Q: Which surface of the target does this binder cover?

A: The target is the OTU domain of the RNA replication polyprotein from Potato virus M. The binder, an 85-residue minibinder, lays its strands against the target's strands and neighbouring loops, while its helix covers a largely hydrophobic helical patch.

Q: Here is the target sequence: YKRVSGPGDGCCCWHSFAYLVGMHHMELKRLCTSHVFENAALNVELEQCKASGAFVTHAAILATALRLRAEIRVHNAGTGRVHRFAPKQKNMALDLWLESEHYEPQVLR

And the starting binder: MTRIAKGLKFDAYRGKRPSPYPDKKRYYVEVFYVKKKGGELLLEIIPLDAKSLREARRMGRRIVRKRARYFLNLAESIERILENA

Predicted structure:
């Protein structure tokens, strides 16, 4: 893996997505957190992810997968599990490394 | 890995970040759902401060059991959203 160092500004997940797709991280955050789910709990969690420095949870990752039409694979360093958010309509795959509330992009090879 | 109800599971593990409490360590509880077709759905990662892995696992079990209906409903919603997207 190749790690990409970023500022400690609390936006590490959005910086990770931005690095992988070539967008500005704040524009990407705005796009994805504007999503509306039919599930109220997911909307509450997504709203909480708008806060500066908020830990990005499954709601934001799910919203990003839908908005970007991407399969997102979260590699949890603590458990060795890979969690896949794979919508049927997708045209890319994005890999994230998660370690202790910190996200980094993963570039295969 | 501990089973609570119908495919709902969790793991507790030690984090690399320090706890804000000097006599505790930072742990995480990964809550997930195992699908009948195979594969796993991440539902939540819960940060905890505890004195040991055993305590963190005990706290995680209590949380997941108390909120089992919530997690099962969430798993159903996420699965439906992904299948329909």
């Amino acid at each position: 893996y190749k790690r990409v160092s970023g500022p400690g500004d609390g936006c590490c997940c959005w910086h990770s997505f931005a690095y992988l797709v070539g967008m500005h991280h704040m524009e990407l955050k705005r796009l994805c957190t504007s999503h509306v789910f039919e599930n109220a709990a997911l909307n509450v969690e997504l709203e909480q992810c708008k806060a500066s420095g908020a830990f990005v949870t499954h709601a934001a990752i799910l919203a990003t997968a839908l908005r970007l039409r991407a399969e997102i694979r979260v590699h949890n360093a603590g458990t060795g599990r890979v969690h896949r958010f794979a919508p049927k309509q997708k045209n890319m795959a994005l890999d994230l490394w998660l370690e202790s509330e910190h996200y980094e992009p993963q570039v295969l090879r | 890995m501990t089973r609570i109800a119908k495919g709902l599971k969790f793991d507790a593990y030690r984090g690399k970040r320090p706890s804000p409490y000097p006599d505790k360590k930072r742990y995480y509880v990964e809550v997930f759902y195992v699908k009948k077709k195979g594969g796993e759905l991440l539902l939540e990662i819960i940060p905890l401060d505890a004195k040991s892995l055993r305590e963190a696992r005990r706290m995680g079990r209590r949380i997941v059991r108390k909120r089992a209906r919530y997690f099962l409903n969430l798993a159903e919603s996420i699965e439906r959203i992904l299948e329909n997207a």

What are the comparisons based on?

A: All structures and binding outcomes here are computed predictions, not measurements. Each mutant is built on the current lead, the best design so far, and compared with it. Changes are always in the binder, and the partners they contact belong to the target.

Q: Suppose E30->T, F32->Y and P47->H go into the starting binder. What happens to its binding?

A: It probably weakens. Strand residue E30 hydrogen-bonds to target N76, T79 and H83 and forms a salt bridge with R81; threonine keeps only the N76 bond. Nearby Y32 adds a hydrogen bond to R81, and H47 finds no lasting partner. Losing the glutamate's network is the likeliest cost, though the changes are not separated.

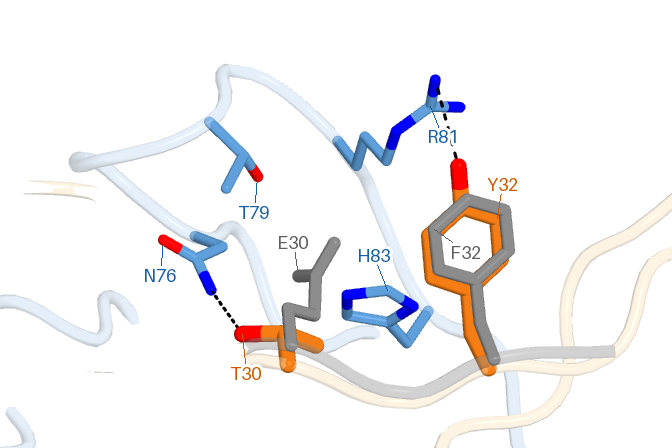
E30->T and F32->Y by target N76, T79, R81 and H83, with old side chains gray, new ones orange and target residues blue. Here and below, any dashes link polar atoms that lie close in one sampled model; a bond that most other predictions lack is treated as absent in the text.

Q: Would E40->T, E44->R and K66->R hurt how the binder sticks?

A: No, they are predicted to help, and all three carry forward. On the fourth strand, T40 gives up a salt bridge with target R81 but hydrogen-bonds to H83 and the V82 backbone, and pairs backbone to backbone with R84. R44 turns a like-charge encounter with target E45 into a salt bridge. Either could explain the gain; helix position 66 makes no consistent contact.

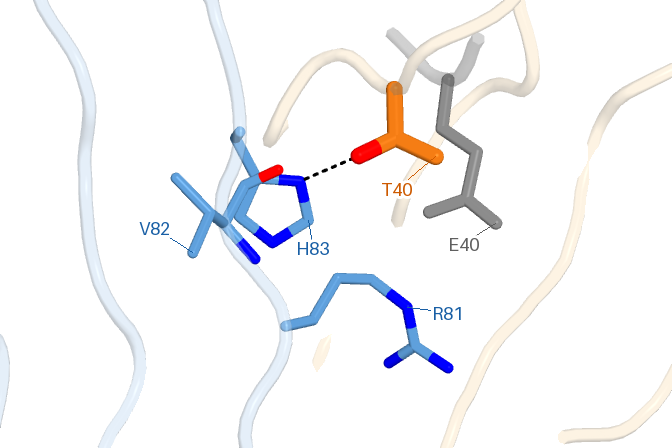
E40->T beside target R81, V82 and H83.

Q: Does E30->Q weaken or strengthen the grip?

A: It greatly weakens the predicted grip. Glutamine keeps the hydrogen bond to target N76 but loses those to T79 and H83, along with the R81 salt bridge. Binder Y13 also loses its bond to N76. Since glutamine is nearly glutamate's size, the negative charge appears to be what matters.

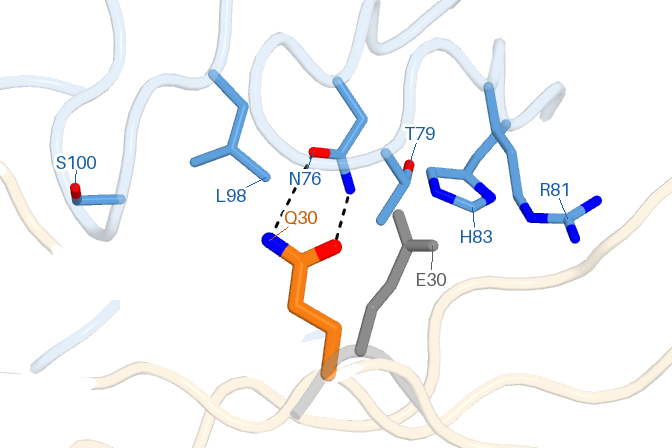
E30->Q among target N76, T79, R81 and H83.

Q: Does the mutant with Y28->Q and F32->D bind less or more avidly than the current lead?

A: Far less avidly, by prediction. Strand residue Y28 rests on target S100, which glutamine only grazes. D32 gains a salt bridge with R81 but gives up the ring's packing against R81 and H83, and binder E30 loses its T79 bond. The added charge pair apparently cannot repay these losses.

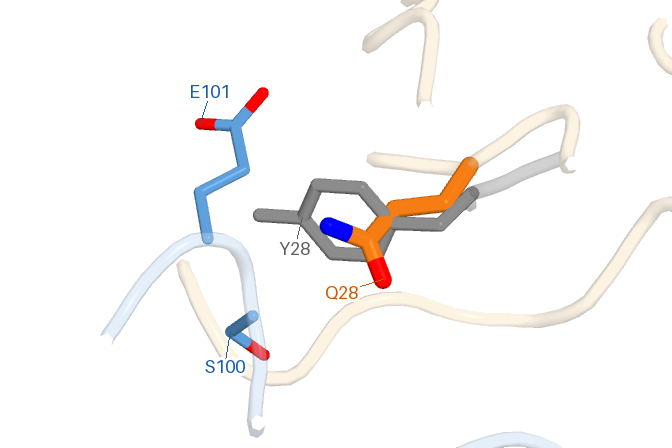
Y28->Q near target S100 and E101.

Q: Suppose F32->R, L42->M and N73->S are introduced. What happens?

A: Probably little change in binding. R32 still lies against target R81, despite their like charges. On the fourth strand, M42 keeps leucine's contacts with H83 and F85 and adds H58 and V74, perhaps offsetting the repulsion. Helix position 73 only brushes N39 either way. The current lead stays.

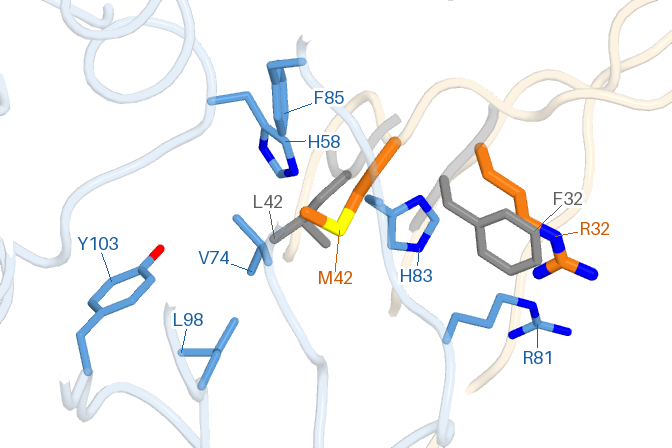
L42->M and F32->R with target H58, V74, R81, H83 and F85.

Q: Would L43->T with S77->Y hurt binding?

A: Yes, it's predicted to hurt. T43 loses a backbone hydrogen bond to target H58. On the helix, Y77 trades serine's hydrogen bond to N39 for wider contact with target F37, E38 and L42. Meanwhile binder T40 loses its bonds to the V82 and R84 backbone, so the bulk may come at the expense of strand pairing.

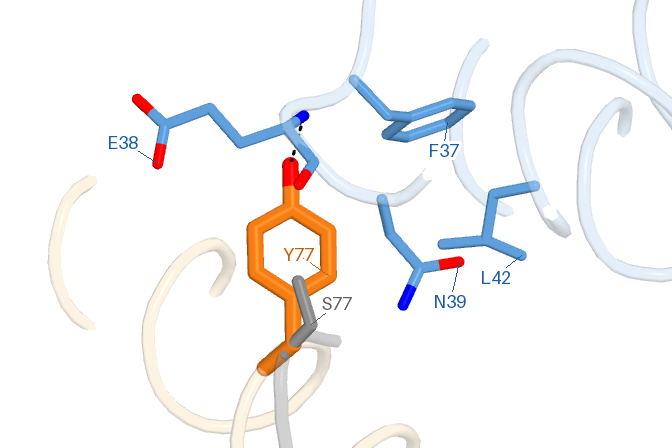
S77->Y against target F37, E38, N39 and L42.

Q: Do I45->N and N73->S loosen or tighten the hold?

A: Neither, the modelled hold is essentially unchanged. Strand residue I45 touches target F55 and L98. Asparagine keeps L98 and hydrogen-bonds to the S100 backbone, plausibly an even trade. Position 73 again hardly reaches N39.

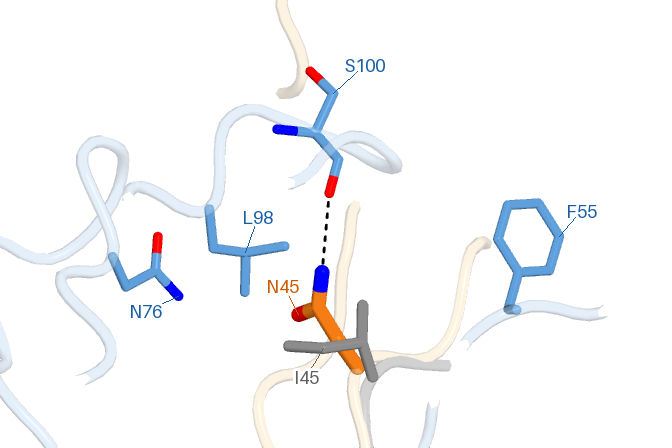
I45->N near target F55, L98 and S100.

Q: With Y28->T and E30->N, is binding less or more avid?

A: Much less avid, in the prediction. T28 still sits against target S100, but N30 retains only the N76 hydrogen bond from glutamate's network. That resembles the glutamine mutant and points to position 30, although a contribution from T28 cannot be excluded.

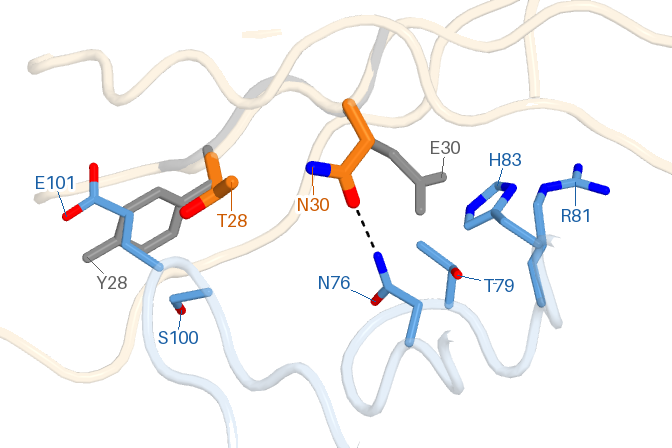
E30->N and Y28->T with target N76, T79, R81, H83 and S100.

Q: Suppose the binder takes F32->E and L42->W. What follows?

A: Binding likely stays about the same. E32 forms a salt bridge with target R81 and a hydrogen bond to H83. W42 reaches beyond leucine's partners to H58, I61, V74 and L98. However, binder E30 loses its T79 bond and T40 its V82 bond, which may cancel the gains. Neither change is kept.

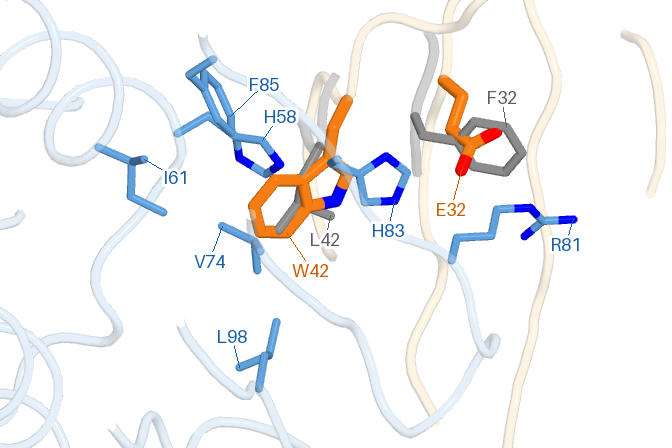
L42->W and F32->E among target H58, I61, V74, R81, H83, F85 and L98.

Q: Would Y13->L and L82->I hurt how it sticks?

A: Yes, they're predicted to hurt badly. In the current lead, strand residue Y13 hydrogen-bonds to target N76 and touches G78 and T79. Helix residue L82 nestles among L62, F85, A86 and P87, with a backbone bond to K88. The mutant cannot be placed reliably on the target, so its contacts offer no explanation.

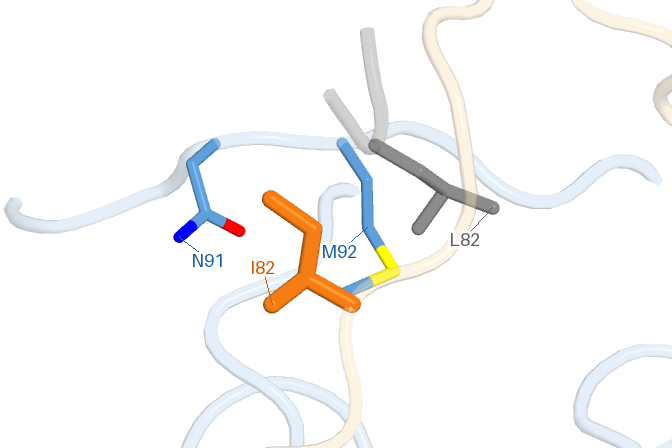
L82->I near target N91 and M92, with the old binder laid onto the new pose.

Q: Do Y28->W, R44->Y and S77->Y weaken or strengthen the grip?

A: They are expected to weaken it. Each ring finds extra surface: W28 at target E101 and H102, Y44 around P105, and Y77 around F37. But the salt bridge to E45 disappears, and binder T40 again loses its bonds to V82 and R84. Broader contact seems a poor substitute for those specific links.

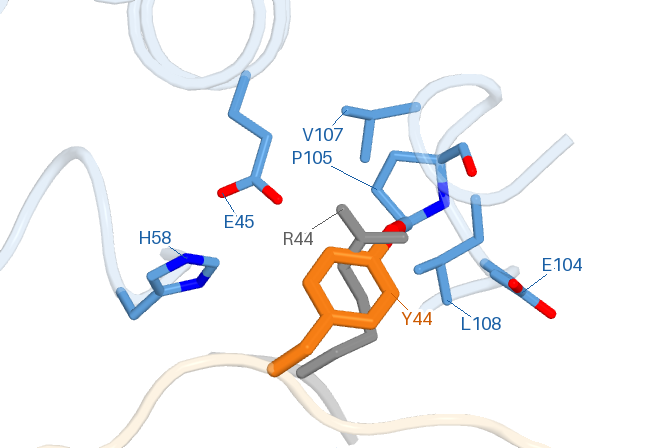
R44->Y with target E45, H58, E104, P105, V107 and L108.

Q: Does the I78->S mutant bind less or more avidly?

A: More avidly, by prediction, and it becomes the current lead. Helix residue I78 lies against target L42, H58, L62 and F85; serine gives up that packing for a hydrogen bond to H58. Binder L43 now settles against H58, and N73 bonds to N39. A small polar side chain may let its neighbours seat better.

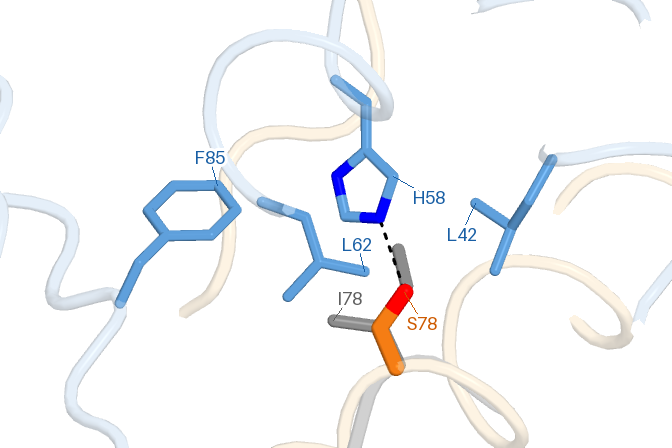
I78->S beside target L42, H58, L62 and F85.

Q: Suppose Y13->L, R17->L and P47->N come in together. What happens?

A: Probably little change at all, so the current lead stays. L13 loses the bond to target N76 but still touches G78 and T79. Loop residue 17 moves from H102 to E101, and N47 gains bonds to the target backbone. Leucine seems tolerable at 13 here, which casts suspicion on L82->I earlier, though the backgrounds differ.

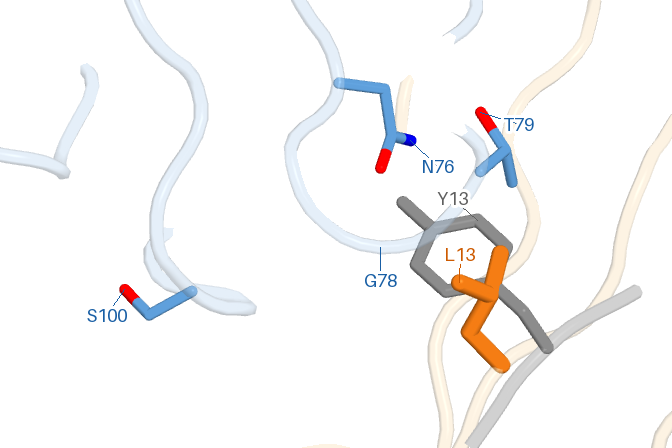
Y13->L near target N76, G78 and T79.

Q: Would Y28->R hurt binding?

A: No, likely no real effect, and it is not kept. Arginine exchanges tyrosine's packing against target S100 and E101 for salt bridges with E99 and E104. Charge pairs on a loop often gain little because water competes for them, which may apply here.

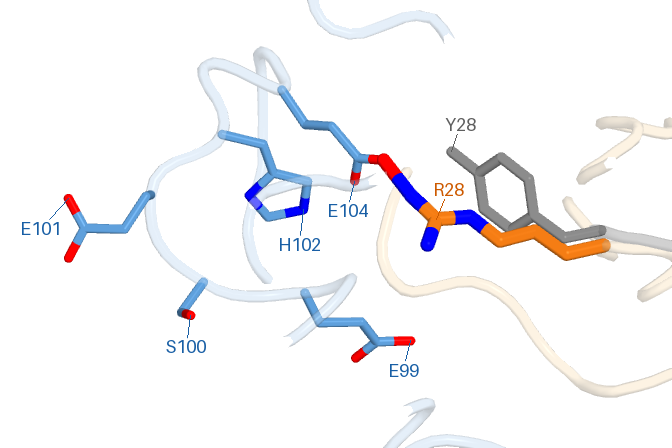
Y28->R by target E99, S100, E101 and E104.

Q: Do M1->G and Y28->E weaken or strengthen the hold?

A: They slightly strengthen the predicted hold, and both carry forward. Position 1 only skims target R81 before and after. E28 stays against S100 but puts a negative charge near E101. The contacts do not explain this small gain.

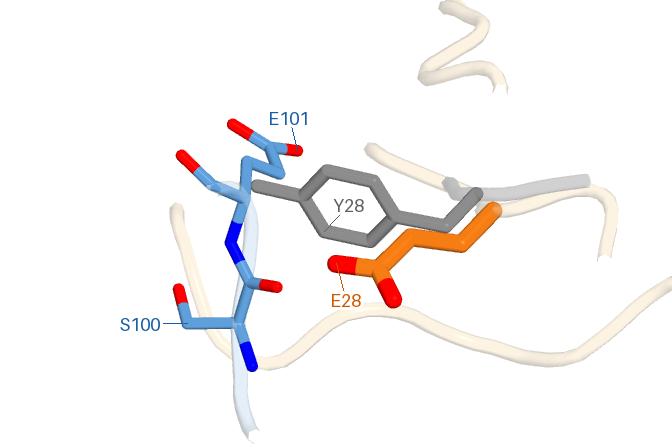
Y28->E beside target S100 and E101.

Q: Is the F32->N mutant a less or more avid binder?

A: Less avid, as modelled. Asparagine keeps contact with target H83 but loses R81, and binder K35 loses its bond to the R84 backbone. Together with the aspartate mutant, this suggests that short side chains cover R81 poorly.

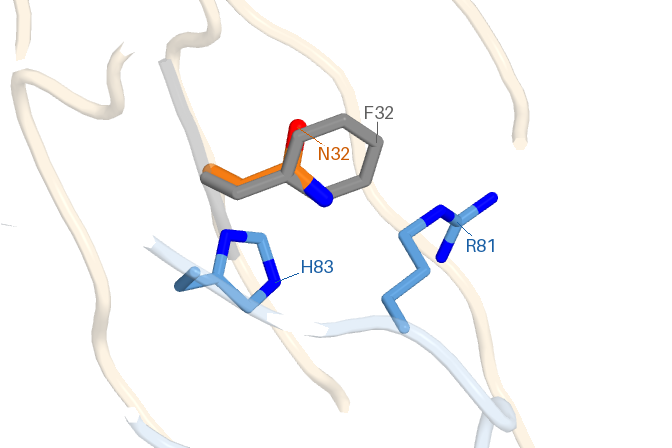
F32->N next to target R81 and H83.

Q: Suppose E28->N and S78->Y are introduced. How does binding respond?

A: It probably weakens. N28 scarcely reaches target S100. Y78 rests against H58 and L62 but lacks serine's hydrogen bond, and binder L41 and L43 both come off H58. That fits a preference for a small residue at 78, without isolating it.

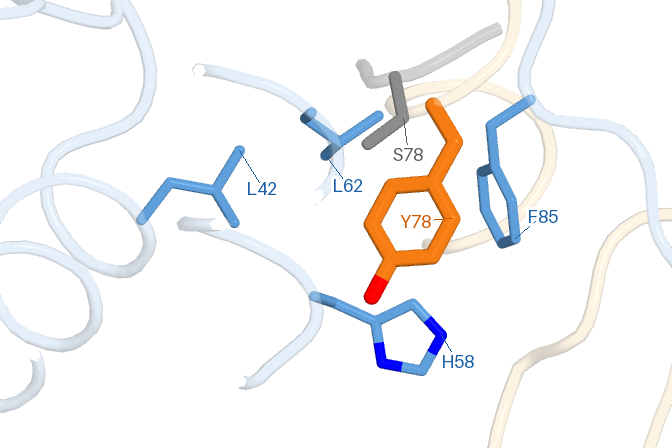
S78->Y among target L42, H58, L62 and F85.

Q: Would D11->H, E30->T and L41->Y hurt how the binder sticks?

A: Yes, a large loss is predicted. Strand residues D11 and E30 both form salt bridges with target R81, and neither replacement does. T30 also drops the hydrogen bonds to T79 and H83, while Y41 keeps leucine's contacts with H58 and F85. Stripping R81 of these acidic partners is the likely cause.

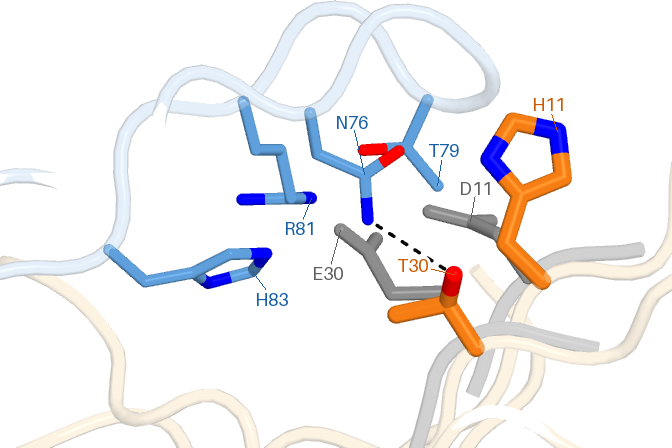
E30->T and D11->H with target N76, T79, R81 and H83.

Q: Which design ranks best overall?

A: The one carrying M1->G, Y28->E, E40->T, E44->R, K66->R and I78->S. It is predicted to bind far better than the start, with a confidently modelled interface.

Its sequence: GTRIAKGLKFDAYRGKRPSPYPDKKRYEVEVFYVKKKGGTLLLRIIPLDAKSLREARRMGRRIVRRRARYFLNLAESSERILENA

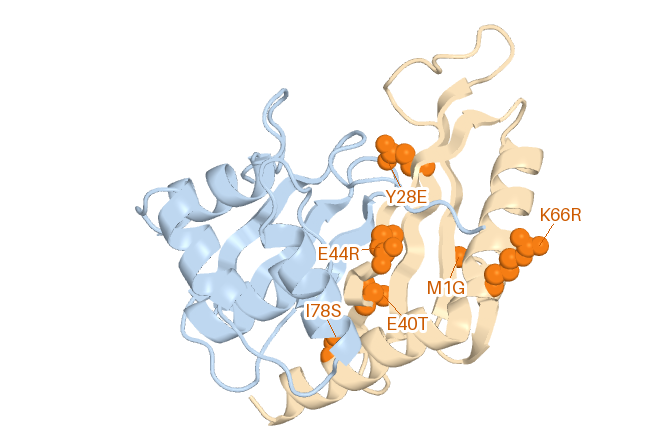
The final complex, with the target pale blue, the binder pale orange and side chains that differ from the start as orange spheres.

Q: What does this target want from a binder?

A: Most clearly, the predictions favor glutamate at binder position 30, facing target N76, T79, R81 and H83. Every mutant replacing it fares worse. Binder D11 and F32 complete that site with a second acid and a ring against R81; long charged residues at 32 pass when position 42 changes too.

Along the fourth strand, they favor T40 paired with the target backbone and R44 opposite target E45, although these arrive together, plus a hydrophobic residue at 42. On the helix, they favor small, polar S78 beside target H58 and, less certainly, keeping S77 and L82. Position 28 accepts either charge.

They disfavor neutral residues at 30, short polar ones at 32 and, judging from combined changes, tyrosine at 77 or 78. Extra contact tends to bring no predicted benefit when it disturbs the hydrogen bonds and salt bridges at the centre of the interface.